The target is a DUF2508 domain-containing protein from Bacillota.

Target sequence: MPKTAAREQHVNASDLSPEQQKLLRDVLKAREEWRAAHSYFNNASDPALVDHAILLLEAAERKYMFLLKEAKAQGLTVDAF

Starting nanobody, numbered sequentially along the chain: QVQLVESGGGLVQAGGSLRLSCAVSGRTSDILLVGWFRQAPGKEREFVATIYWIFGGTLYADSVKGRFTISRDTAKNMVFLQMNSLKIEDTALYYCAVLRRDRGYRVLTPDSYSYWGQGTQVTVSS

Predicted complex (target, then binder):
């Protein structure tokens, strides 16, 4: 009777492993870095700065997409963008 | 293997407006930037505008800032160039082009763009 109502699952969002918690923090940090690189690209006006900005932007995008894919593979939920 | 098809060119009076479209098909996962370039007779192809496909961030040539707007519709795989306050010197063949991931990153030069459309003519009359 109380077994169904009283039985706890040890797996829920608040019970993420230390590694999963770090992965989520790293995803969110990478997203902010990507947003910052995007802002830098939008505001670049010097041709040499434009070329530098796109390199930073692609690097930040790859890092974020890689970490986001890793988080999703583990069933973690992250808001995209 | 990306294919690009421009449309929307034509004859327009100075001060007028025109909207160009670029339909993008094929391996769209390779796309970093989609840009517009133009070539007037006897001149080199020159940068007009580019858009960062994923976030929609934009860059413009100084000669078109405030008059032209690049945009995209990722659901339809389309890129647009809204051209306002057109001048006679805007007369050119307009190309859309793709800068691929893992290519050279000279964003303002045609040499870094890997895929090109056939172009659409814009003619501005006085």
């Amino acid at each position: 009777m109380p077994k169904t109502a009283a039985r706890e699952q040890h797996v829920n969002a608040s019970d993420l492993s230390p590694e999963q918690q770090k992965l989520l923090r790293d995803v969110l940090k990478a997203r902010e870095e990507w947003r910052a690189a995007h802002s830098y690209f939008n505001n670049a006006s010097d041709p040499a700065l434009v070329d530098h900005a796109i390199l930073l932007l692609e690097a930040a995008e790859r890092k974020y997409m890689f970490l986001l894919k890793e988080a999703k593979a583990q069933g973690l939920t992250v808001d995209a963008f | 293997q990306v294919q690009l098809v421009e449309s929307g060119g034509g004859l327009v009076q100075a001060g007028g407006s025109l909207r160009l479209s670029c339909a993008v098909s094929g391996r769209t996962s390779d796309i970093l930037l989609v840009g517009w370039f133009r070539q007037a007779p006897g001149k080199e192809r020159e940068f007009v505008a580019t858009i960062y496909w994923i976030f929609g961030g934009t860059l413009y040539a100084d000669s078109v800032k405030g008059r032209f707007t690049i945009s995209r519709d990722t659901a339809k795989n389309m890129v647009f160039l809204q051209m306002n306050s057109l001048k006679i010197e805007d007369t050119a063949l307009y190309y859309c082009a793709v800068l691929r991931r893992d290519r050279g990153y000279r964003v303002l030069t045609p040499d870094s763009y890997s895929y090109w459309g056939q172009g659409t003519q814009v003619t501005v009359s006085s």

All structures and binding outcomes here are computed predictions, not experimental measurements.

## Round 1

The variant carrying G57S, T58K and R101H underperforms the starting design in silico. In the binder's CDR3, His101 rests against target Glu58 and Glu61 but gives up the salt bridge from Arg101 to Glu61. In CDR2, Lys58 loses the backbone hydrogen bond to target Asn42, while Ser57 still hydrogen-bonds to target His38 and adds contact with Phe41. The lost polar interactions may outweigh that gain.

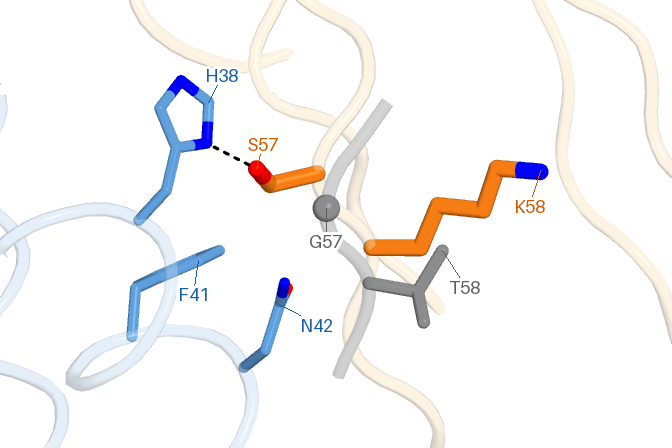
G57S and T58K beside target His38, Phe41 and Asn42, with old side chains gray, new ones orange and target residues blue. The close-ups each come from a single predicted structure, whose polar contacts are dashed; the text counts only contacts that most of the models share.

## Round 2

With Y52D and R106I, the nanobody underperforms the start by a wide margin. Binder Tyr52 hydrogen-bonds to target Trp34 and Glu61 and lies against His38 and Leu57, whereas binder Arg106 only grazes target Asp51. The variant has no reliable modelled pose, but aspartate would plausibly sacrifice the ring's packing and bring a negative charge near Glu61.

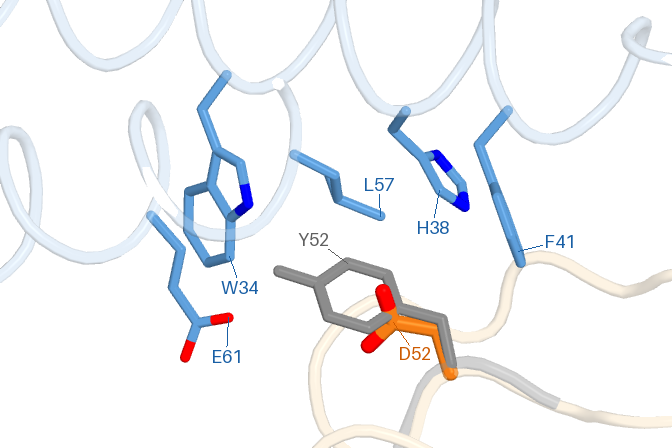
Y52D, laid onto the earlier design's pose, with target Trp34, His38, Leu57 and Glu61.

## Round 3

Pairing G57P with D102T gives a design that underperforms the start. Binder Gly57 originally makes a backbone hydrogen bond to target His38, and binder Asp102 forms a salt bridge with target Arg62. Proline restricts the backbone and threonine removes the charge. Either could matter, but the new contacts cannot be assigned with confidence.

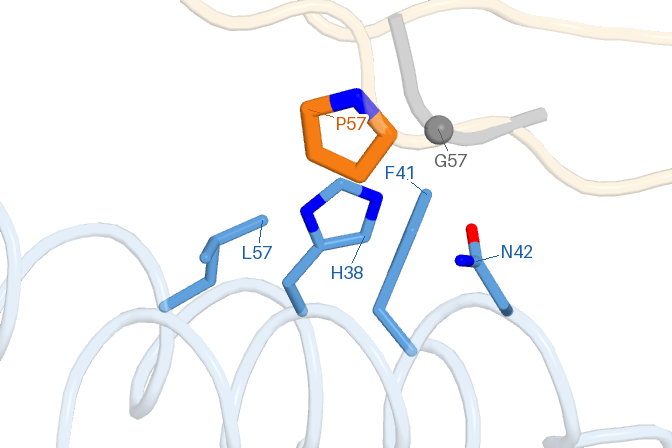
G57P near target His38, Phe41, Asn42 and Leu57.

## Round 4

T50I and L108Y together markedly underperform the start in silico. Binder Thr50 lightly touches target Phe41, and binder Leu108 sits against target Pro47. Both replacements add bulk, but without a dependable pose the cause of the decline remains unclear.

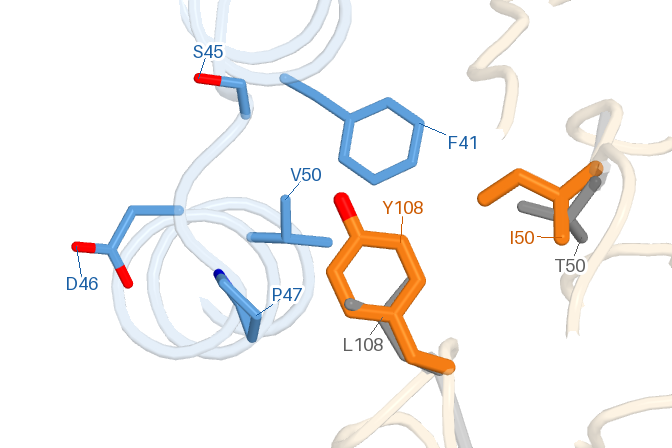
L108Y and T50I with target Phe41, Pro47 and Val50.

## Round 5

A variant with I54S and D102G performs on a par with the start, which remains the best design so far. Binder Ile54 packs against target Trp34 and Glu61, and Ser54 trades this for a hydrogen bond to Glu61. Binder Gly102 loses the salt bridge to target Arg62 and the backbone hydrogen bond to Glu58, but also removes a negative charge close to Glu58. These gains and losses may roughly cancel.

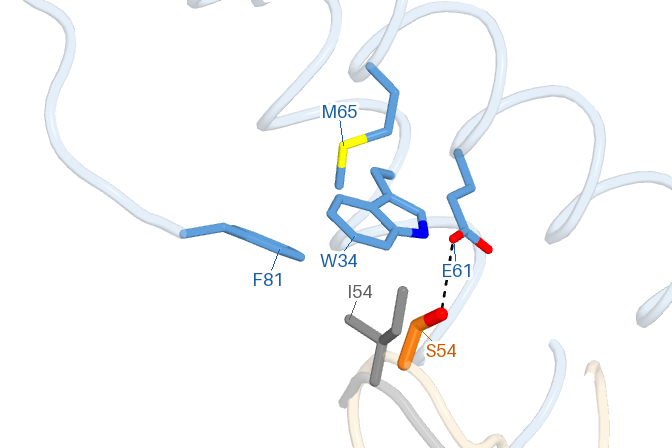
I54S with target Trp34, Glu61, Met65 and Phe81.

## Round 6

The combination of L32F and G57A underperforms the start. Leu32, in the binder's CDR1, makes an aliphatic contact with target Ile54, and binder Gly57 bonds through its backbone to target His38. Both positions become bulkier, but the variant cannot be placed reliably and neither substitution can be singled out.

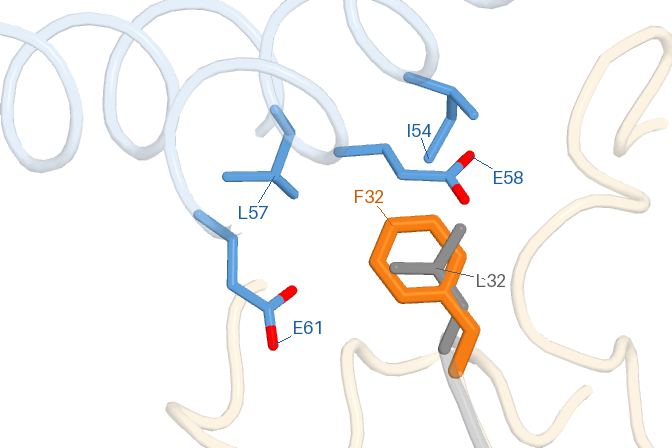
L32F beside target Ile54, Leu57, Glu58 and Glu61.

## Round 7

Introducing Y52L, F55S and R106K yields a nanobody that underperforms the start in silico. Leucine cannot reproduce the side-chain hydrogen bonds of binder Tyr52, and serine lacks the ring that binder Phe55 lays against target Trp34, Arg35, His38 and Phe81. Lysine preserves the charge at binder position 106. Loss of the tyrosine is a plausible cause, as in round 2, although the new pose is uncertain.

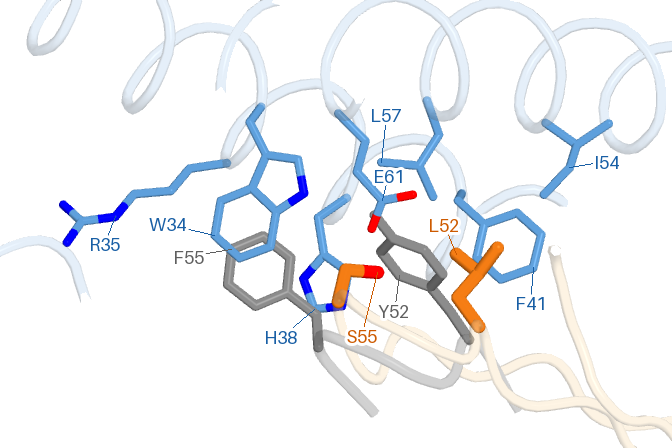
Y52L and F55S with target Trp34, Arg35, His38 and Glu61.

## Round 8

With T50V, Y52F and T58I, the design greatly underperforms the start. Phenylalanine keeps the ring of binder Tyr52 but lacks the hydroxyl for bonding to target Trp34 and Glu61, suggesting that a ring alone may not suffice. However, the binder threonines near target Phe41 and Asn42 also become nonpolar, and there is no trustworthy pose to help separate these effects.

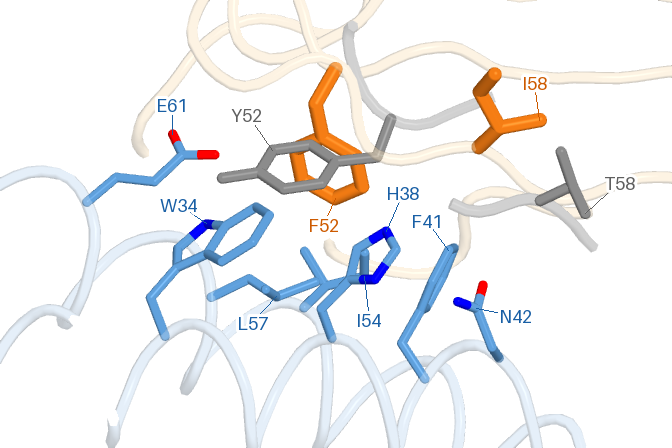
Y52F and T58I with target Trp34, His38, Asn42 and Glu61.

## Round 9

L33A combined with Y52I substantially underperforms the start. Binder Leu33 normally contacts the hydrophobic side chains of target Phe41 and Ile54, which alanine may be too short to reach. Isoleucine offers neither the ring nor the hydroxyl of binder Tyr52. These explanations are inferred from the original contacts, since the variant's placement is unresolved.

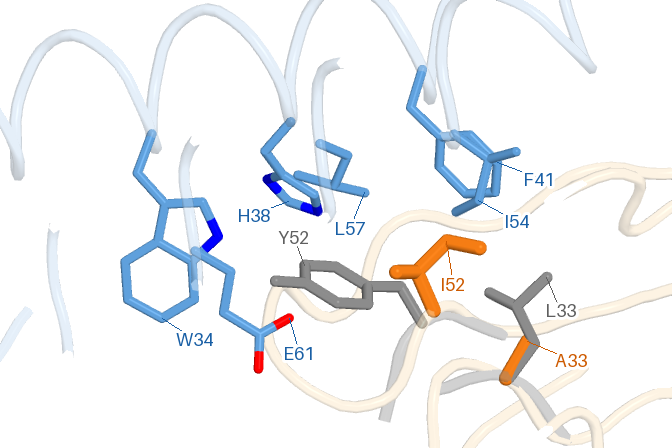
Y52I and L33A, laid onto the earlier design's pose, with target Trp34, Phe41, Ile54 and Glu61.

## Round 10

The variant carrying F55G and G57A outperforms the start by a wide margin in silico and becomes the best design so far. Binder Gly55 gives up the packing of Phe55 and only brushes target Trp34 and His38. Binder Ala57 settles against target His38 and Phe41, replacing the backbone hydrogen bond that glycine made to His38. Elsewhere, binder Asp102 loses its backbone hydrogen bond to target Glu58.

A methyl group suits these aromatic faces, and glycine at position 55 may let CDR2 adopt a more favorable shape. Because G57A also appears in the underperforming variant of round 6, any benefit from it depends on the accompanying changes, and the gain belongs to the pair.

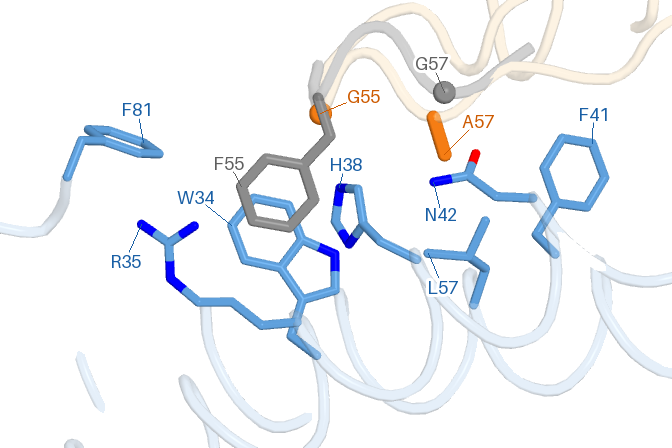
F55G and G57A with target Trp34, Arg35, His38, Phe41 and Phe81.

## Round 11

Adding L32S, Y52N and G56A produces a variant that sharply underperforms the best design so far. Binder Leu32 had been lying against target Ile54 and Glu58, while binder Gly56 scarcely reached target His38. No reliable pose emerges, but small polar residues in place of Leu32 and Tyr52 would probably leave hydrophobic target surface uncovered.

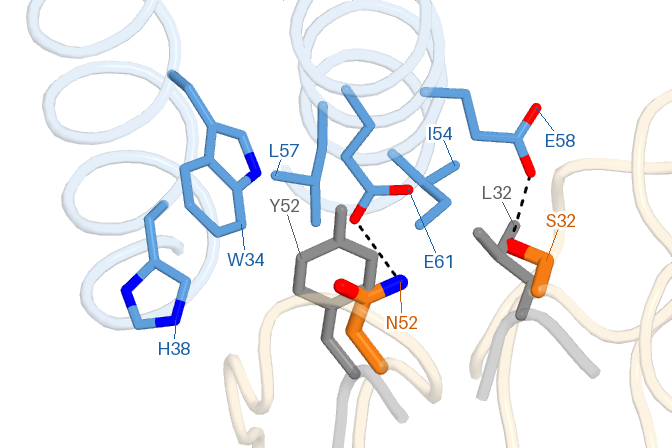
Y52N and L32S with target Trp34, Ile54, Glu58 and Glu61.

## Round 12

Together, L59W and R106I outperform the best design so far, and both are carried forward. Binder Trp59 keeps the contacts of leucine with target Phe41 and Val50, extends to Pro47 and hydrogen-bonds to the backbone of Ala44. Binder Ile106, like the arginine before it, only skims target Asp51. Binder Tyr52 stops packing against target Glu61 but retains its hydrogen bonds. The broad indole ring and its NH donor offer the likelier explanation for the gain, though L59W is not tested alone.

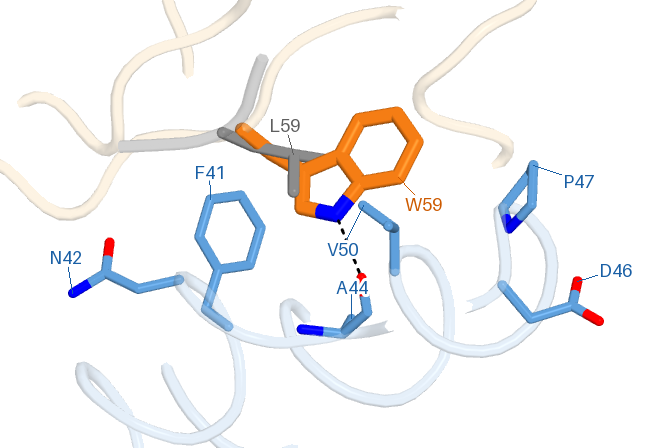
L59W with target Phe41, Ala44, Pro47 and Val50.

## Round 13

A design with Y105M and L108W underperforms the best design so far in silico. Binder Met105 retains contact with target Leu55 but loses the tyrosine's packing against target Ile54 and its hydrogen bond to Glu58. Binder Trp108 meets target Pro47 just as leucine did, so its bulk brings no new partner. Binder Thr50 also loses contact with target Phe41, while Tyr52 regains packing against Glu61. These shifts do not establish which substitution is responsible.

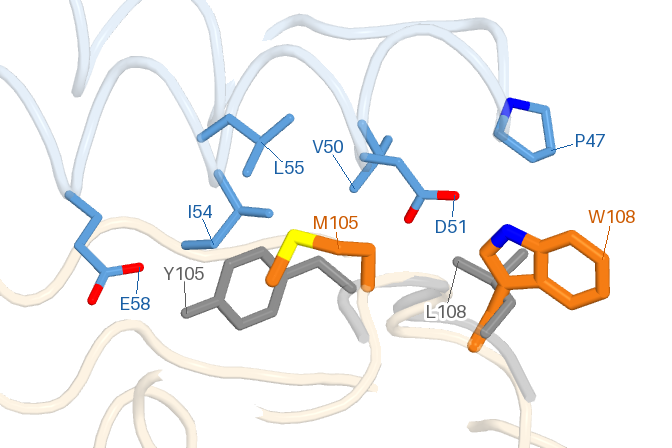
Y105M and L108W with target Pro47, Ile54, Leu55 and Glu58.

## Round 14

With L32V and W59I, the nanobody heavily underperforms the best design so far. Isoleucine lacks the reach of binder Trp59 across target Phe41, Pro47 and Val50, and its side chain cannot hydrogen-bond to Ala44. Valine shortens the binder side chain facing target Ile54 and Glu58. Poorer packing at either site is plausible, although the new geometry is uncertain.

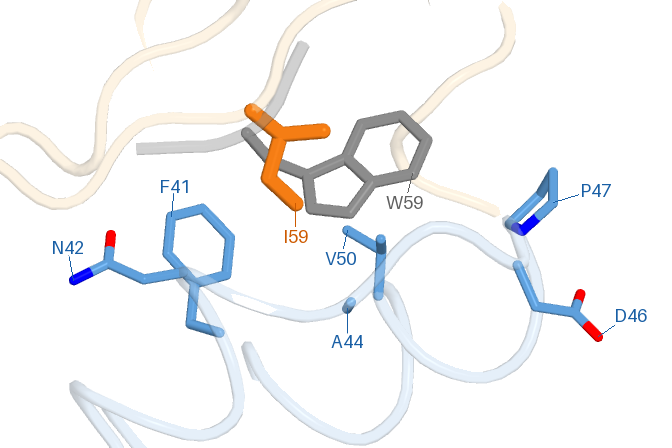
W59I with target Phe41, Ala44, Pro47 and Val50.

## Round 15

Y52E paired with W59L also underperforms the best design so far by a large margin. Glutamate at binder position 52 removes the aromatic ring and would place an acid near target Glu61. Returning position 59 to leucine presumably forfeits the contacts gained with target Ala44 and Pro47. The variant has no dependable pose to confirm either effect.

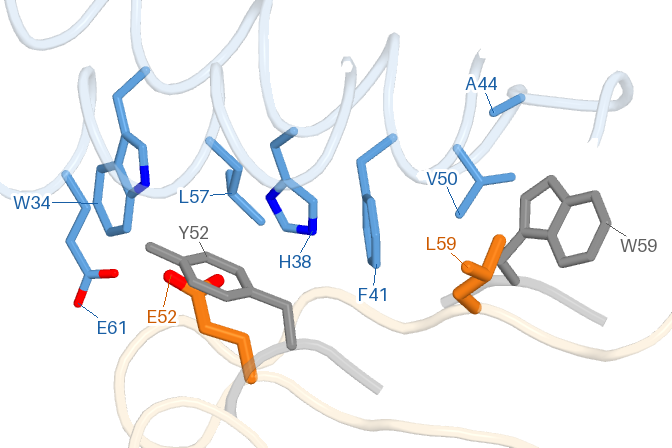
Y52E and W59L with target Trp34, Phe41, Ala44, Val50 and Glu61.

## Round 16

The combination of T58N, Y105S and I106R outperforms the best design so far in silico and is retained. Binder Asn58 preserves the backbone hydrogen bond to target Asn42. Binder Ser105 relinquishes the tyrosine's contacts with target Ile54, Leu55 and Glu58 and, like the restored Arg106, makes only marginal contact with Asp51.

The gains appear elsewhere. Binder Asp102 recovers its backbone hydrogen bond to target Glu58 and its salt bridge with Arg62, and binder Trp59 adds contact with target Asp46. A smaller residue at position 105 may allow CDR3 to settle differently, but the contributions of the substitutions cannot be separated.

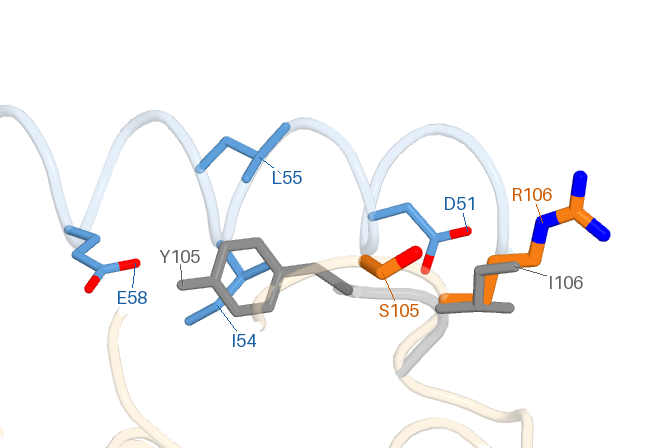
Y105S and I106R with target Asp51, Ile54, Leu55 and Glu58.

## The resulting design

The round 16 variant is the best overall. It differs from the start by F55G, G57A, T58N, L59W and Y105S, far outperforms it in silico and has a confidently predicted interface.

Final sequence: QVQLVESGGGLVQAGGSLRLSCAVSGRTSDILLVGWFRQAPGKEREFVATIYWIGGANWYADSVKGRFTISRDTAKNMVFLQMNSLKIEDTALYYCAVLRRDRGSRVLTPDSYSYWGQGTQVTVSS

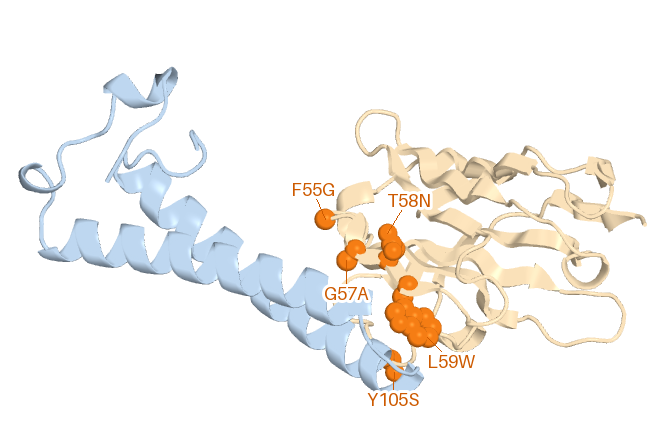
The whole final complex, with the target pale blue, the binder pale orange and side chains that differ from the start as orange spheres.

## What the predictions favor

The predictions favor a binder that covers this largely helical site with CDR2 aromatics able both to pack and to hydrogen-bond. Binder Tyr52 fills this role at target Trp34, His38, Leu57 and Glu61, and binder Trp59 does so at target Phe41, Val50 and the intervening loop. Between these aromatics, the small pair Gly55 and Ala57 is preferred, while position 58 engages target Asn42 through its backbone.

Aliphatic side chains complete the hydrophobic surface: binder Leu32, Leu33 and Val107 gather around target Ile54, and binder Leu108 meets target Pro47. Binder Arg101 and Asp102 complement the charges of target Glu61 and Arg62, respectively, although Asp102 can give way to glycine alongside I54S with little predicted change. Position 105 need not be large in the final context.

The clearest change to avoid is replacing Tyr52, since every variant lacking it underperforms, though each carries other substitutions too. With the same caveat, the predictions disfavor aliphatic replacements for Trp59, changes to Leu32 and bulky aromatics at position 108.